Minibinder variants against the nicotinamide riboside transporter PnuC

The target is the nicotinamide riboside transporter PnuC from Burkholderiales.

Target sequence: MSDKKPLLERLFSLENFLQLVGVVGGLWGNYLINQTNAAGFVLWLLSNTALTCLQFRTRLFGLVALHMAYVYLCFQGIASWAEKAPASLSAWVPAWLIFVSRFVA

Starting binder: SNHEANLAVASLIEAVAADVVEKTKGDPKKKEVAELILKLLKAGKQKVKDSPDGDPAKFQKKFQSISIGIVLLAQ

Computed backbone of the complex, before any changes:
Amino acid sequence: MSDKKPLLERLFSLENFLQLVGVVGGLWGNYLINQTNAAGFVLWLLSNTALTCLQFRTRLFGLVALHMAYVYLCFQGIASWAEKAPASLSAWVPAWLIFVSRFVA
Amino acid sequence: SNHEANLAVASLIEAVAADVVEKTKGDPKKKEVAELILKLLKAGKQKVKDSPDGDPAKFQKKFQSISIGIVLLAQ
Repeated sequence: MSDKKPLLERLFSLENFLQLVGVVGGLWGNYLINQTNAAGFVLWLLSNTALTCLQFRTRLFGLVALHMAYVYLCFQGIASWAEKAPASLSAWVPAWLIFVSRFVA
Repeated sequence: SNHEANLAVASLIEAVAADVVEKTKGDPKKKEVAELILKLLKAGKQKVKDSPDGDPAKFQKKFQSISIGIVLLAQ
């Protein structure tokens, strides 16, 4: 048994951190969407990216596919709100992200 | 199309949730919660089917919240 137990503990700590980022980003994103603030999609992008990384590290590939699908929905949401609710696009939604979202959707 | 993509995502979410339900069969409390989440996702999927031009944010908010619960249950 190696003295590399801190590596395994780091993986568990990192996994817990990614999970917390995912949960907080998801809930905060929900709050911003309720305020008709498109920055909520940016928070959901961060949340879903963190959870995708988490699920790759834990080999839960069904959940990887799930969170990648959520990333797609974030792009579609930004593209939709850029068209239907342009006032919702705060400074926190950069122009390059709007362009990528329209291209992907 | 956006509608076809939304339906595909809803189907994927449902399939993942069903897998989580299967993994929690040995724990009645977790199973009960997972089955409730699956029921809510099926209702959300039906809403996507019934709303081909619906605003993605309306159903994604629900999916995003339930997905968090699914991840926590899978721990």

All structures and outcomes here are computed predictions, and none has been tested experimentally.

1. The first variant combines K61Y, F63H and Q75Y. In the starting design, our initial reference, binder Lys61 lies against target Asn30 and Trp44 and hydrogen-bonds to Asn34. Binder Phe63 contacts target Tyr70, and binder Gln75 grazes target Gln19. The predicted effect is strongly negative. No reliable binding arrangement emerges, so the damage cannot be traced to one mutation.

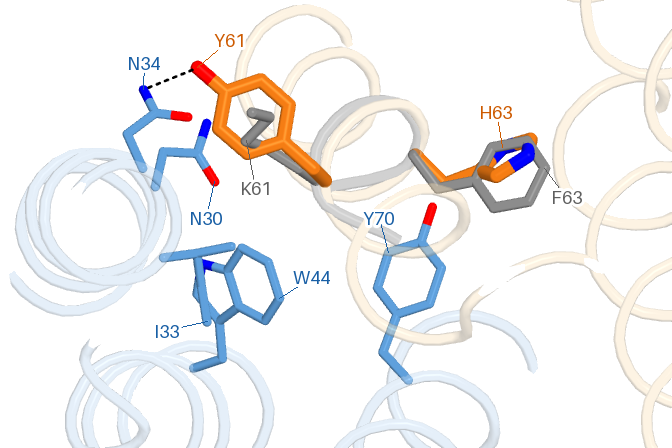
K61Y and F63H near target Asn30, Asn34, Trp44 and Tyr70, with old side chains in gray, new ones in orange and target residues in blue. Dashes in these pictures mark polar contacts in a single prediction; a bond that most other predictions lack is treated as absent in the text.

2. Next come N2S, K61S and Q75W. Binder Asn2 and Gln75 only brush target Gln76 and Gln19, respectively, while binder Lys61 bonds to target Asn34. The variant is inferior by the score, and its placement is uncertain. Shortening the lysine is a plausible cause, since it is the best connected of the replaced residues.

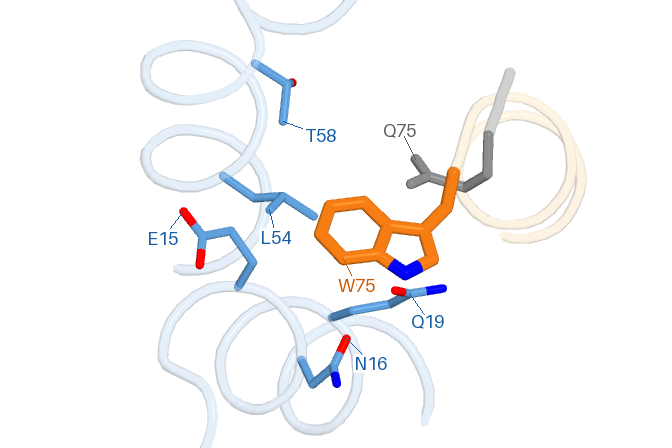
Q75W beside target Gln19, Leu54 and Thr58.

3. Q64Y replaces a glutamine in the binder's third helix that rests on target Trp44 and hydrogen-bonds to Asn48. This mutation is predicted to be very harmful. The complex no longer has a dependable geometry, perhaps because a rigid ring fits poorly where a slim, flexible amide sits.

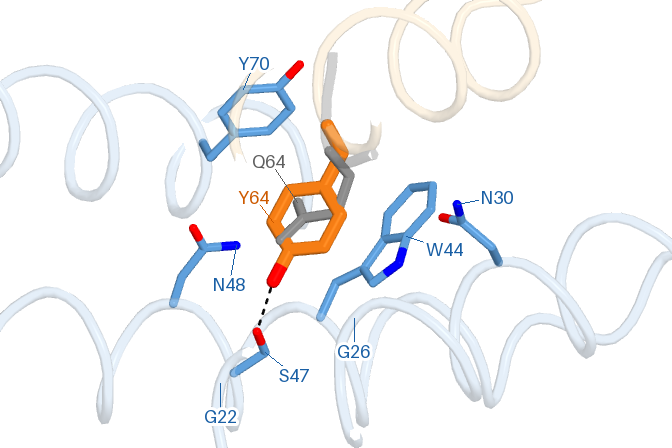
Q64Y among target Trp44, Ser47, Asn48 and Tyr70.

4. V9Y changes a valine in the binder's first helix that touches target Leu73. The modelled interface deteriorates. Tyrosine keeps that contact and also reaches target Ala69, so the contacts alone do not explain the result. An aromatic ring may be too bulky for comfortable packing between these helices.

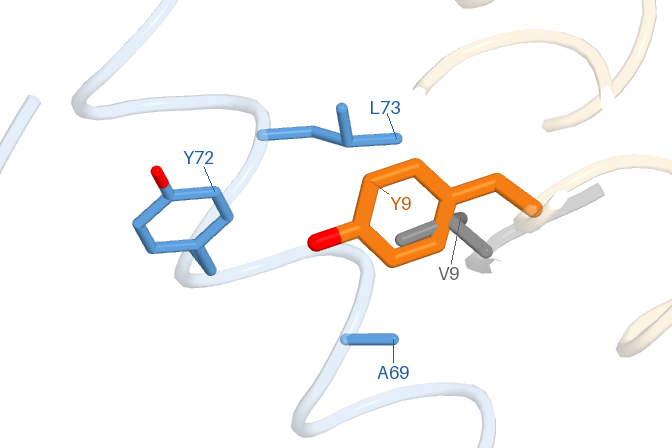
V9Y facing target Ala69, Tyr72 and Leu73.

5. I13F, L72Q and Q75K are made together. Binder Ile13 sits against target Leu66 and Tyr70, while binder Leu72 and, marginally, Gln75 meet target Gln19. By the score, the result is far inferior. The binder cannot be placed reliably; crowding at position 13 and lost hydrophobic surface at 72 are both possible causes.

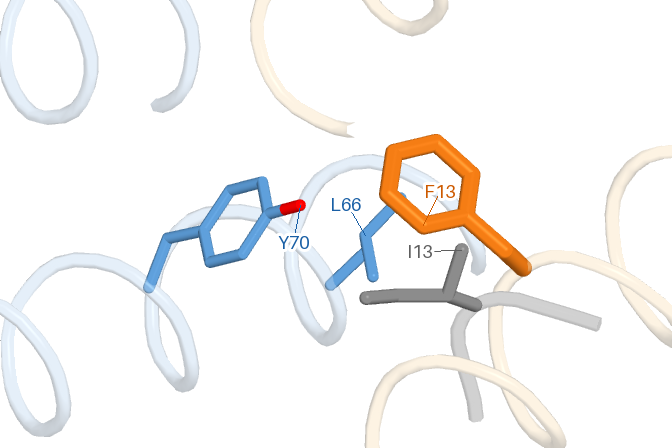
I13F next to target Leu66 and Tyr70.

6. K23D reverses the charge of a first-helix binder residue with no lasting target contact. It is predicted to be harmless, though no help either. Aspartate likewise stays clear of the target, which probably explains the indifference. The starting design remains the reference.

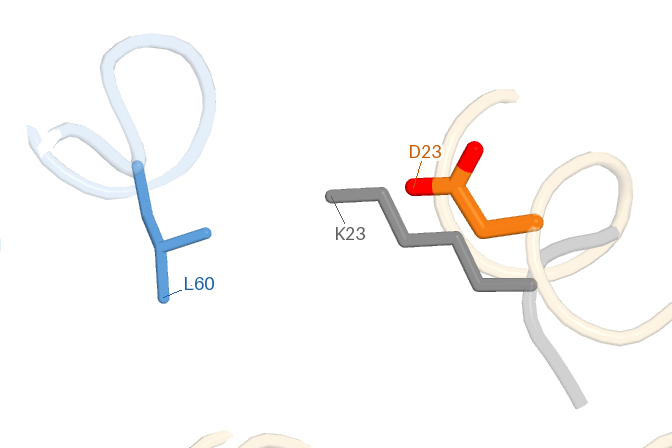
K23D shown with target Leu60.

7. S65P replaces a third-helix binder serine that hydrogen-bonds to target Asn30. The modelled interface improves, and this variant becomes the reference. Proline hardly reaches that asparagine, but binder Pro56, Phe59 and Gln60 gain packing against target Gly77, Leu73 and Tyr70, respectively, as some other contacts disappear. Proline restricts the backbone and often bends a helix, so it may help by reseating this segment.

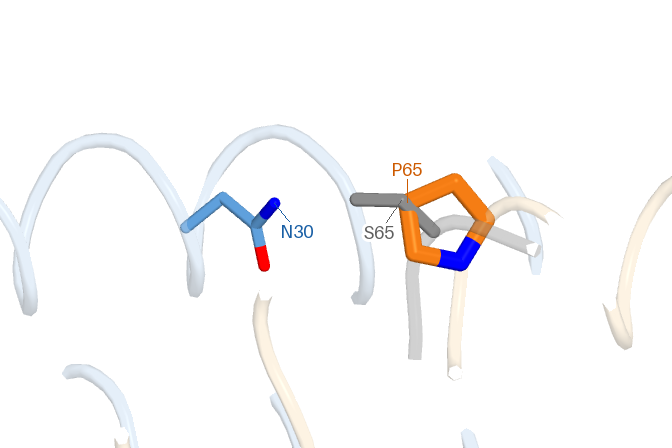
S65P beside target Asn30.

8. This variant carries L12G, L40E and K49A. Binder Leu12 nestles against target Ala65 and Leu66, whereas Leu40 and Lys49, in the binder's second helix, lie outside the interface. The predicted effect is negative. Glycine gives up the leucine's contacts and is a poor helix former, a likely explanation, although the other mutations could affect the binder's fold.

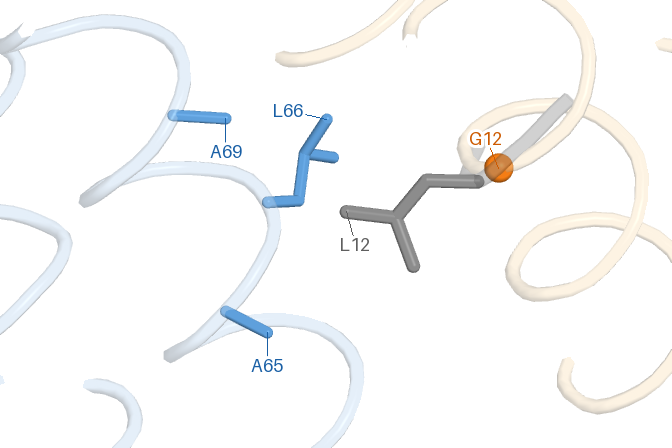
L12G opposite target Ala65, Leu66 and Ala69.

9. L12Y, K61T and F63L alter binder Leu12, on target Ala65 and Leu66; binder Lys61, on target Asn30, Asn34 and Trp44; and binder Phe63, whose backbone bonds to target Tyr70. The modelled interface deteriorates sharply. The new tyrosine keeps the packing and bonds to the backbone of target Gly62, but threonine loses the bond to target Asn34, and leucine scarcely meets target Tyr70. Those losses may outweigh the gain.

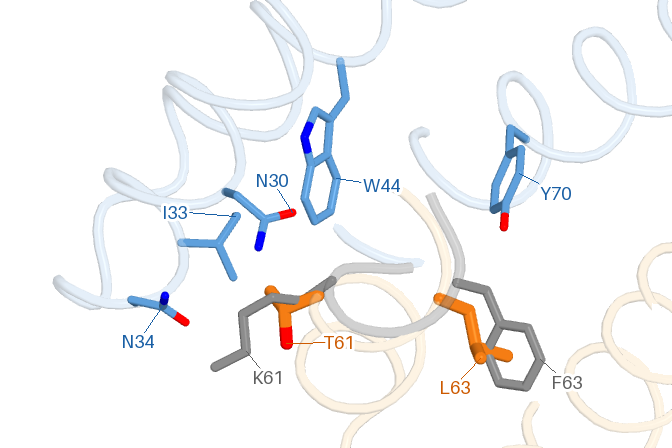
K61T and F63L with target Asn30, Ile33, Asn34, Trp44 and Tyr70.

10. L12A, V20E and K61A trim the same binder leucine and lysine and put a charge at binder Val20, which has no stable target partner. The combination is predicted to be harmful. Glutamate reaches target Phe61 and Gly62, but binder Ala12 loses contact and binder Ala61 retains only target Trp44. Alanine is probably too short for one or both jobs.

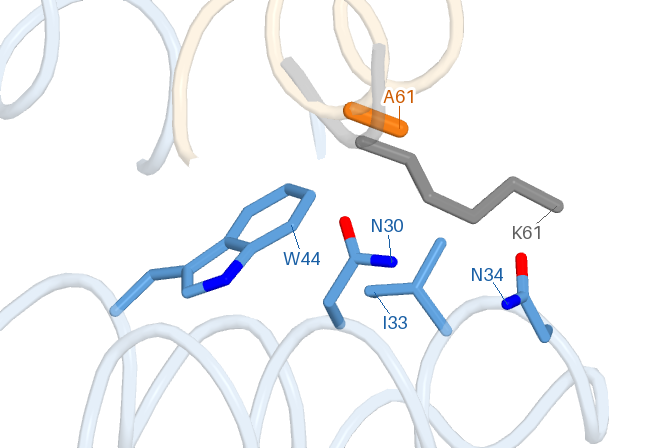
K61A near target Asn30, Asn34 and Trp44.

11. V71Q puts an amide in place of a binder valine that touches target Leu63. The predicted effect is neutral, and the mutation is not kept. Glutamine holds that contact, meets target Gln55 and hydrogen-bonds to target Gln19. The new bond may only repay the cost of taking a polar group out of water.

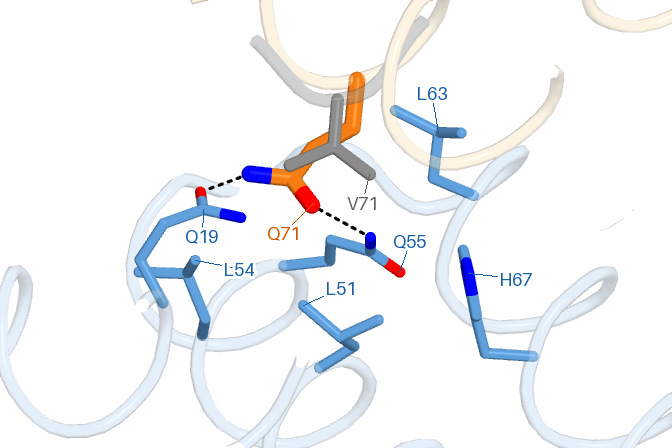
V71Q among target Gln19, Gln55 and Leu63.

12. V16N changes a first-helix binder valine lying over target Gly62 and Leu63. The variant is far superior by the score and becomes the reference. Asparagine preserves the packing and hydrogen-bonds to the backbone of both residues, while binder Ala5 and Val9 pick up target Tyr72 and Ala69, respectively. Glycine leaves the main chain accessible, which probably suits a short amide.

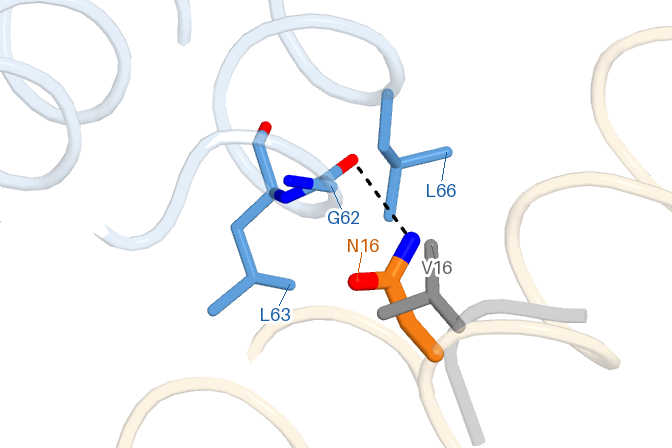
V16N over target Gly62, Leu63 and Leu66.

13. N16I swaps that binder asparagine, with its bonds to target Gly62 and Leu63, for a hydrophobic residue. The predicted effect is large and negative. Isoleucine covers both residues and target Leu66, but its side chain cannot hydrogen-bond, and the contacts just gained by binder Ala5 and Val9 vanish. In this background, the amide seems to help position the helix.

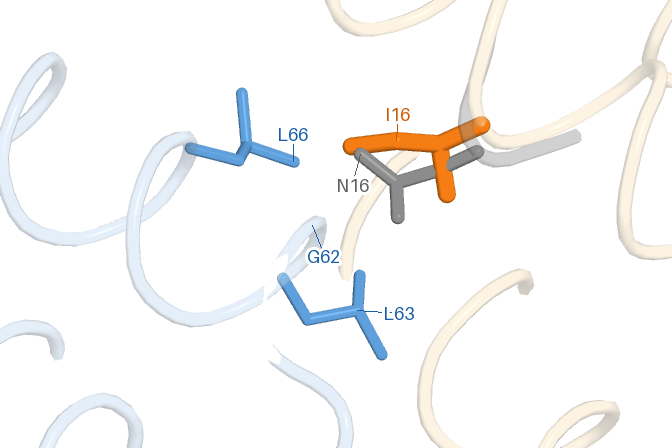
N16I over target Gly62, Leu63 and Leu66.

14. A5I, I13V and L41A arrive together. Binder Ala5 touches target Tyr72, binder Ile13 touches target Leu66, and binder Leu41 is off the interface. The set is predicted to be helpful and is carried forward. Both contacts persist, binder Gln60 gains a hydrogen bond to target Asn48, and binder Gln64 and Ile68 close on target Gly26. The helices may settle more snugly, though no single mutation can take the credit.

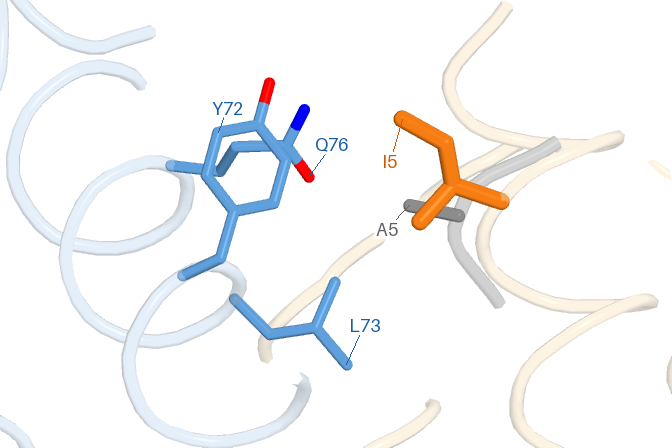
A5I alongside target Tyr72, Leu73 and Gln76.

15. V9W, L12F and Q60K involve binder Val9, against target Ala69, Tyr70 and Leu73; binder Leu12, against target Ala65 and Leu66; and binder Gln60, against target Trp44, Tyr70 and Asn48. The modelled interface deteriorates badly, leaving no trustworthy arrangement to inspect. The large rings may crowd the target helix, or the lysine may bury an unpaired charge.

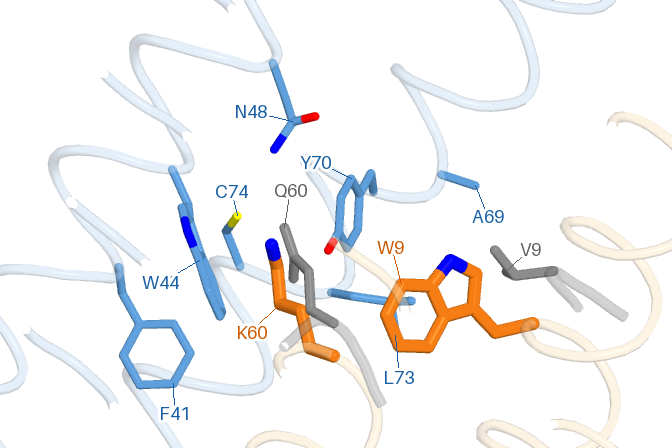
Q60K and V9W around target Trp44, Asn48, Tyr70 and Leu73.

16. I5R, V9I and N16V all fall in the binder's first helix. There Ile5 touches target Tyr72, binder Val9 meets target Ala69, Tyr70 and Leu73, and binder Asn16 bonds to the target backbone. The predicted effect is positive, giving a new reference. Arginine lies along target Leu73 and hydrogen-bonds to Gln76, binder Ile9 keeps the same partners, and binder Val16 packs without the backbone bonds. Since asparagine beats valine when compared alone, the other mutations probably compensate for its loss.

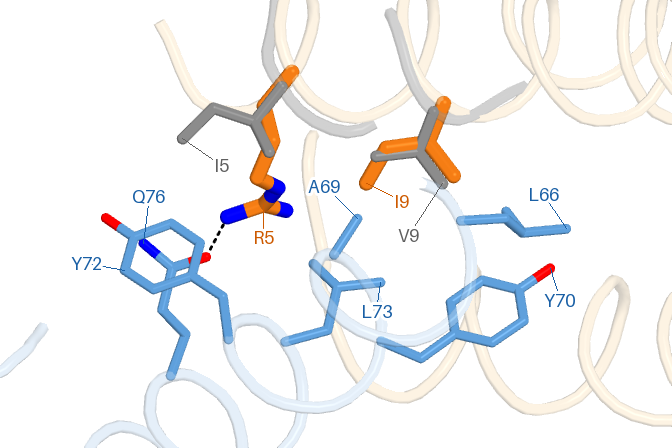
V9I and I5R facing target Ala69, Tyr70, Tyr72, Leu73 and Gln76.

17. F59V replaces a binder phenylalanine resting on target Leu73. The score rates this variant inferior. Valine makes no sustained target contact, and binder Ile9 loses target Ala69 and Tyr70. The ring therefore seems both to span the gap and to support neighbouring packing.

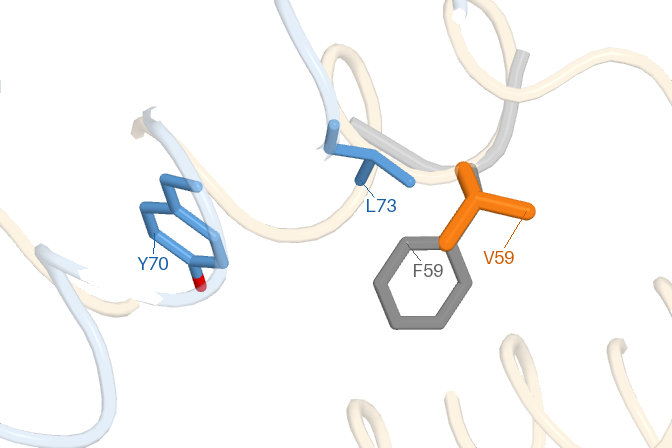
F59V near target Tyr70 and Leu73.

18. L12I, K61N and K62P change binder Leu12, on target Ala65 and Leu66; binder Lys61, on target Asn30, Asn34 and Trp44; and binder Lys62, which has no regular target partner. Together they are predicted to be highly harmful. Asparagine still bonds to both target asparagines, but isoleucine misses target Ala65 and binder Pro65 leaves target Asn30. Another proline may distort the third helix, although its effect is not isolated.

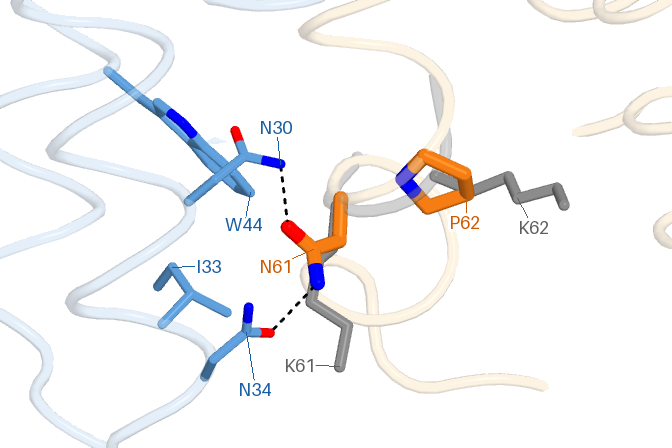
K61N and K62P beside target Asn30, Asn34 and Trp44.

19. N6S, F59A and Q64Y are combined. Binder Asn6 skims target Leu73, binder Phe59 presses on it, and binder Gln64 engages target Trp44, Asn48 and Tyr70. The variant is much inferior by the score. Tyrosine hydrogen-bonds to target Ser47 and Asn48, but the serine and alanine lose contact, and binder Arg5 drops its bond to target Gln76. Given the earlier single mutations, both F59A and Q64Y probably contribute.

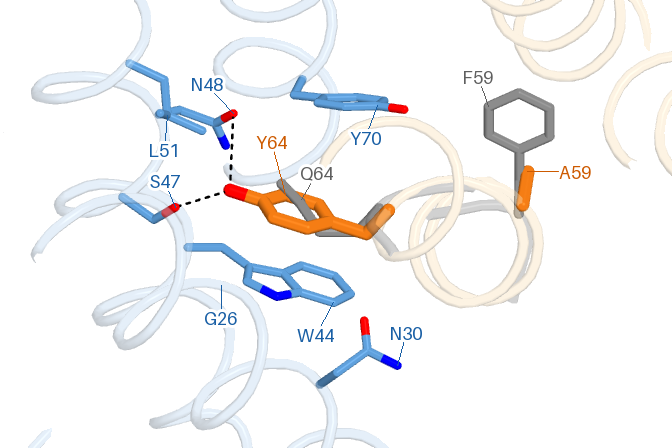
Q64Y and F59A with target Trp44, Ser47, Asn48 and Tyr70.

The best design overall is variant 16, which is far superior to the start by the score and has a confidently modelled interface. Relative to the start, it carries A5R, V9I, I13V, L41A and S65P.

Final binder: SNHERNLAIASLVEAVAADVVEKTKGDPKKKEVAELILKLAKAGKQKVKDSPDGDPAKFQKKFQPISIGIVLLAQ

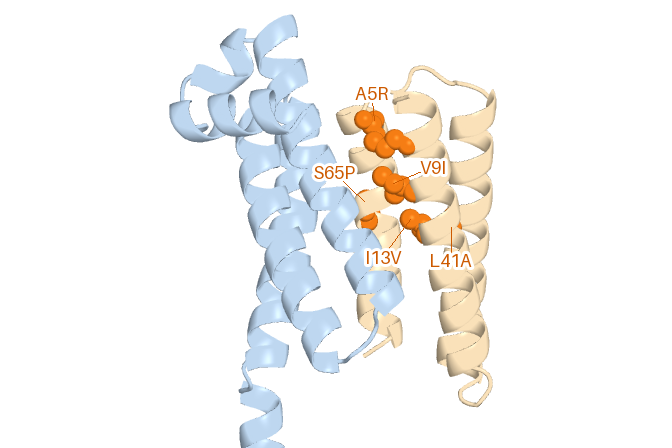
The whole final complex, with the target in pale blue, the binder in pale orange and side chains that differ from the start as orange spheres.

On the binder's first helix, the predictions favor aliphatic side chains, Ile9, Leu12 and Val13, along the target surface from Ala65 to Leu73, with binder Arg5 reaching target Gln76. At binder position 16, valine is workable, but the direct comparisons prefer asparagine, which bonds to the backbone of target Gly62 and Leu63.

On the third helix, they favor a large hydrophobic residue, Phe59, against target Leu73, and proline at binder position 65. The long polar side chains of binder Gln60, Lys61 and Gln64 pack around target Trp44, with hydrogen bonds from this cluster to target Asn34 and Asn48. Binder Ile68 and Leu72 extend the hydrophobic contact toward target Val23.

The predictions argue against tyrosine at binder positions 9 and 64, isoleucine in place of Asn16, and shrinking Phe59. Replacing binder Leu12 or Lys61 also fares poorly every time, though always alongside other mutations. Extra contacts alone do not ensure better predicted binding, so judge each side chain by its fit and by what happens to its neighbours.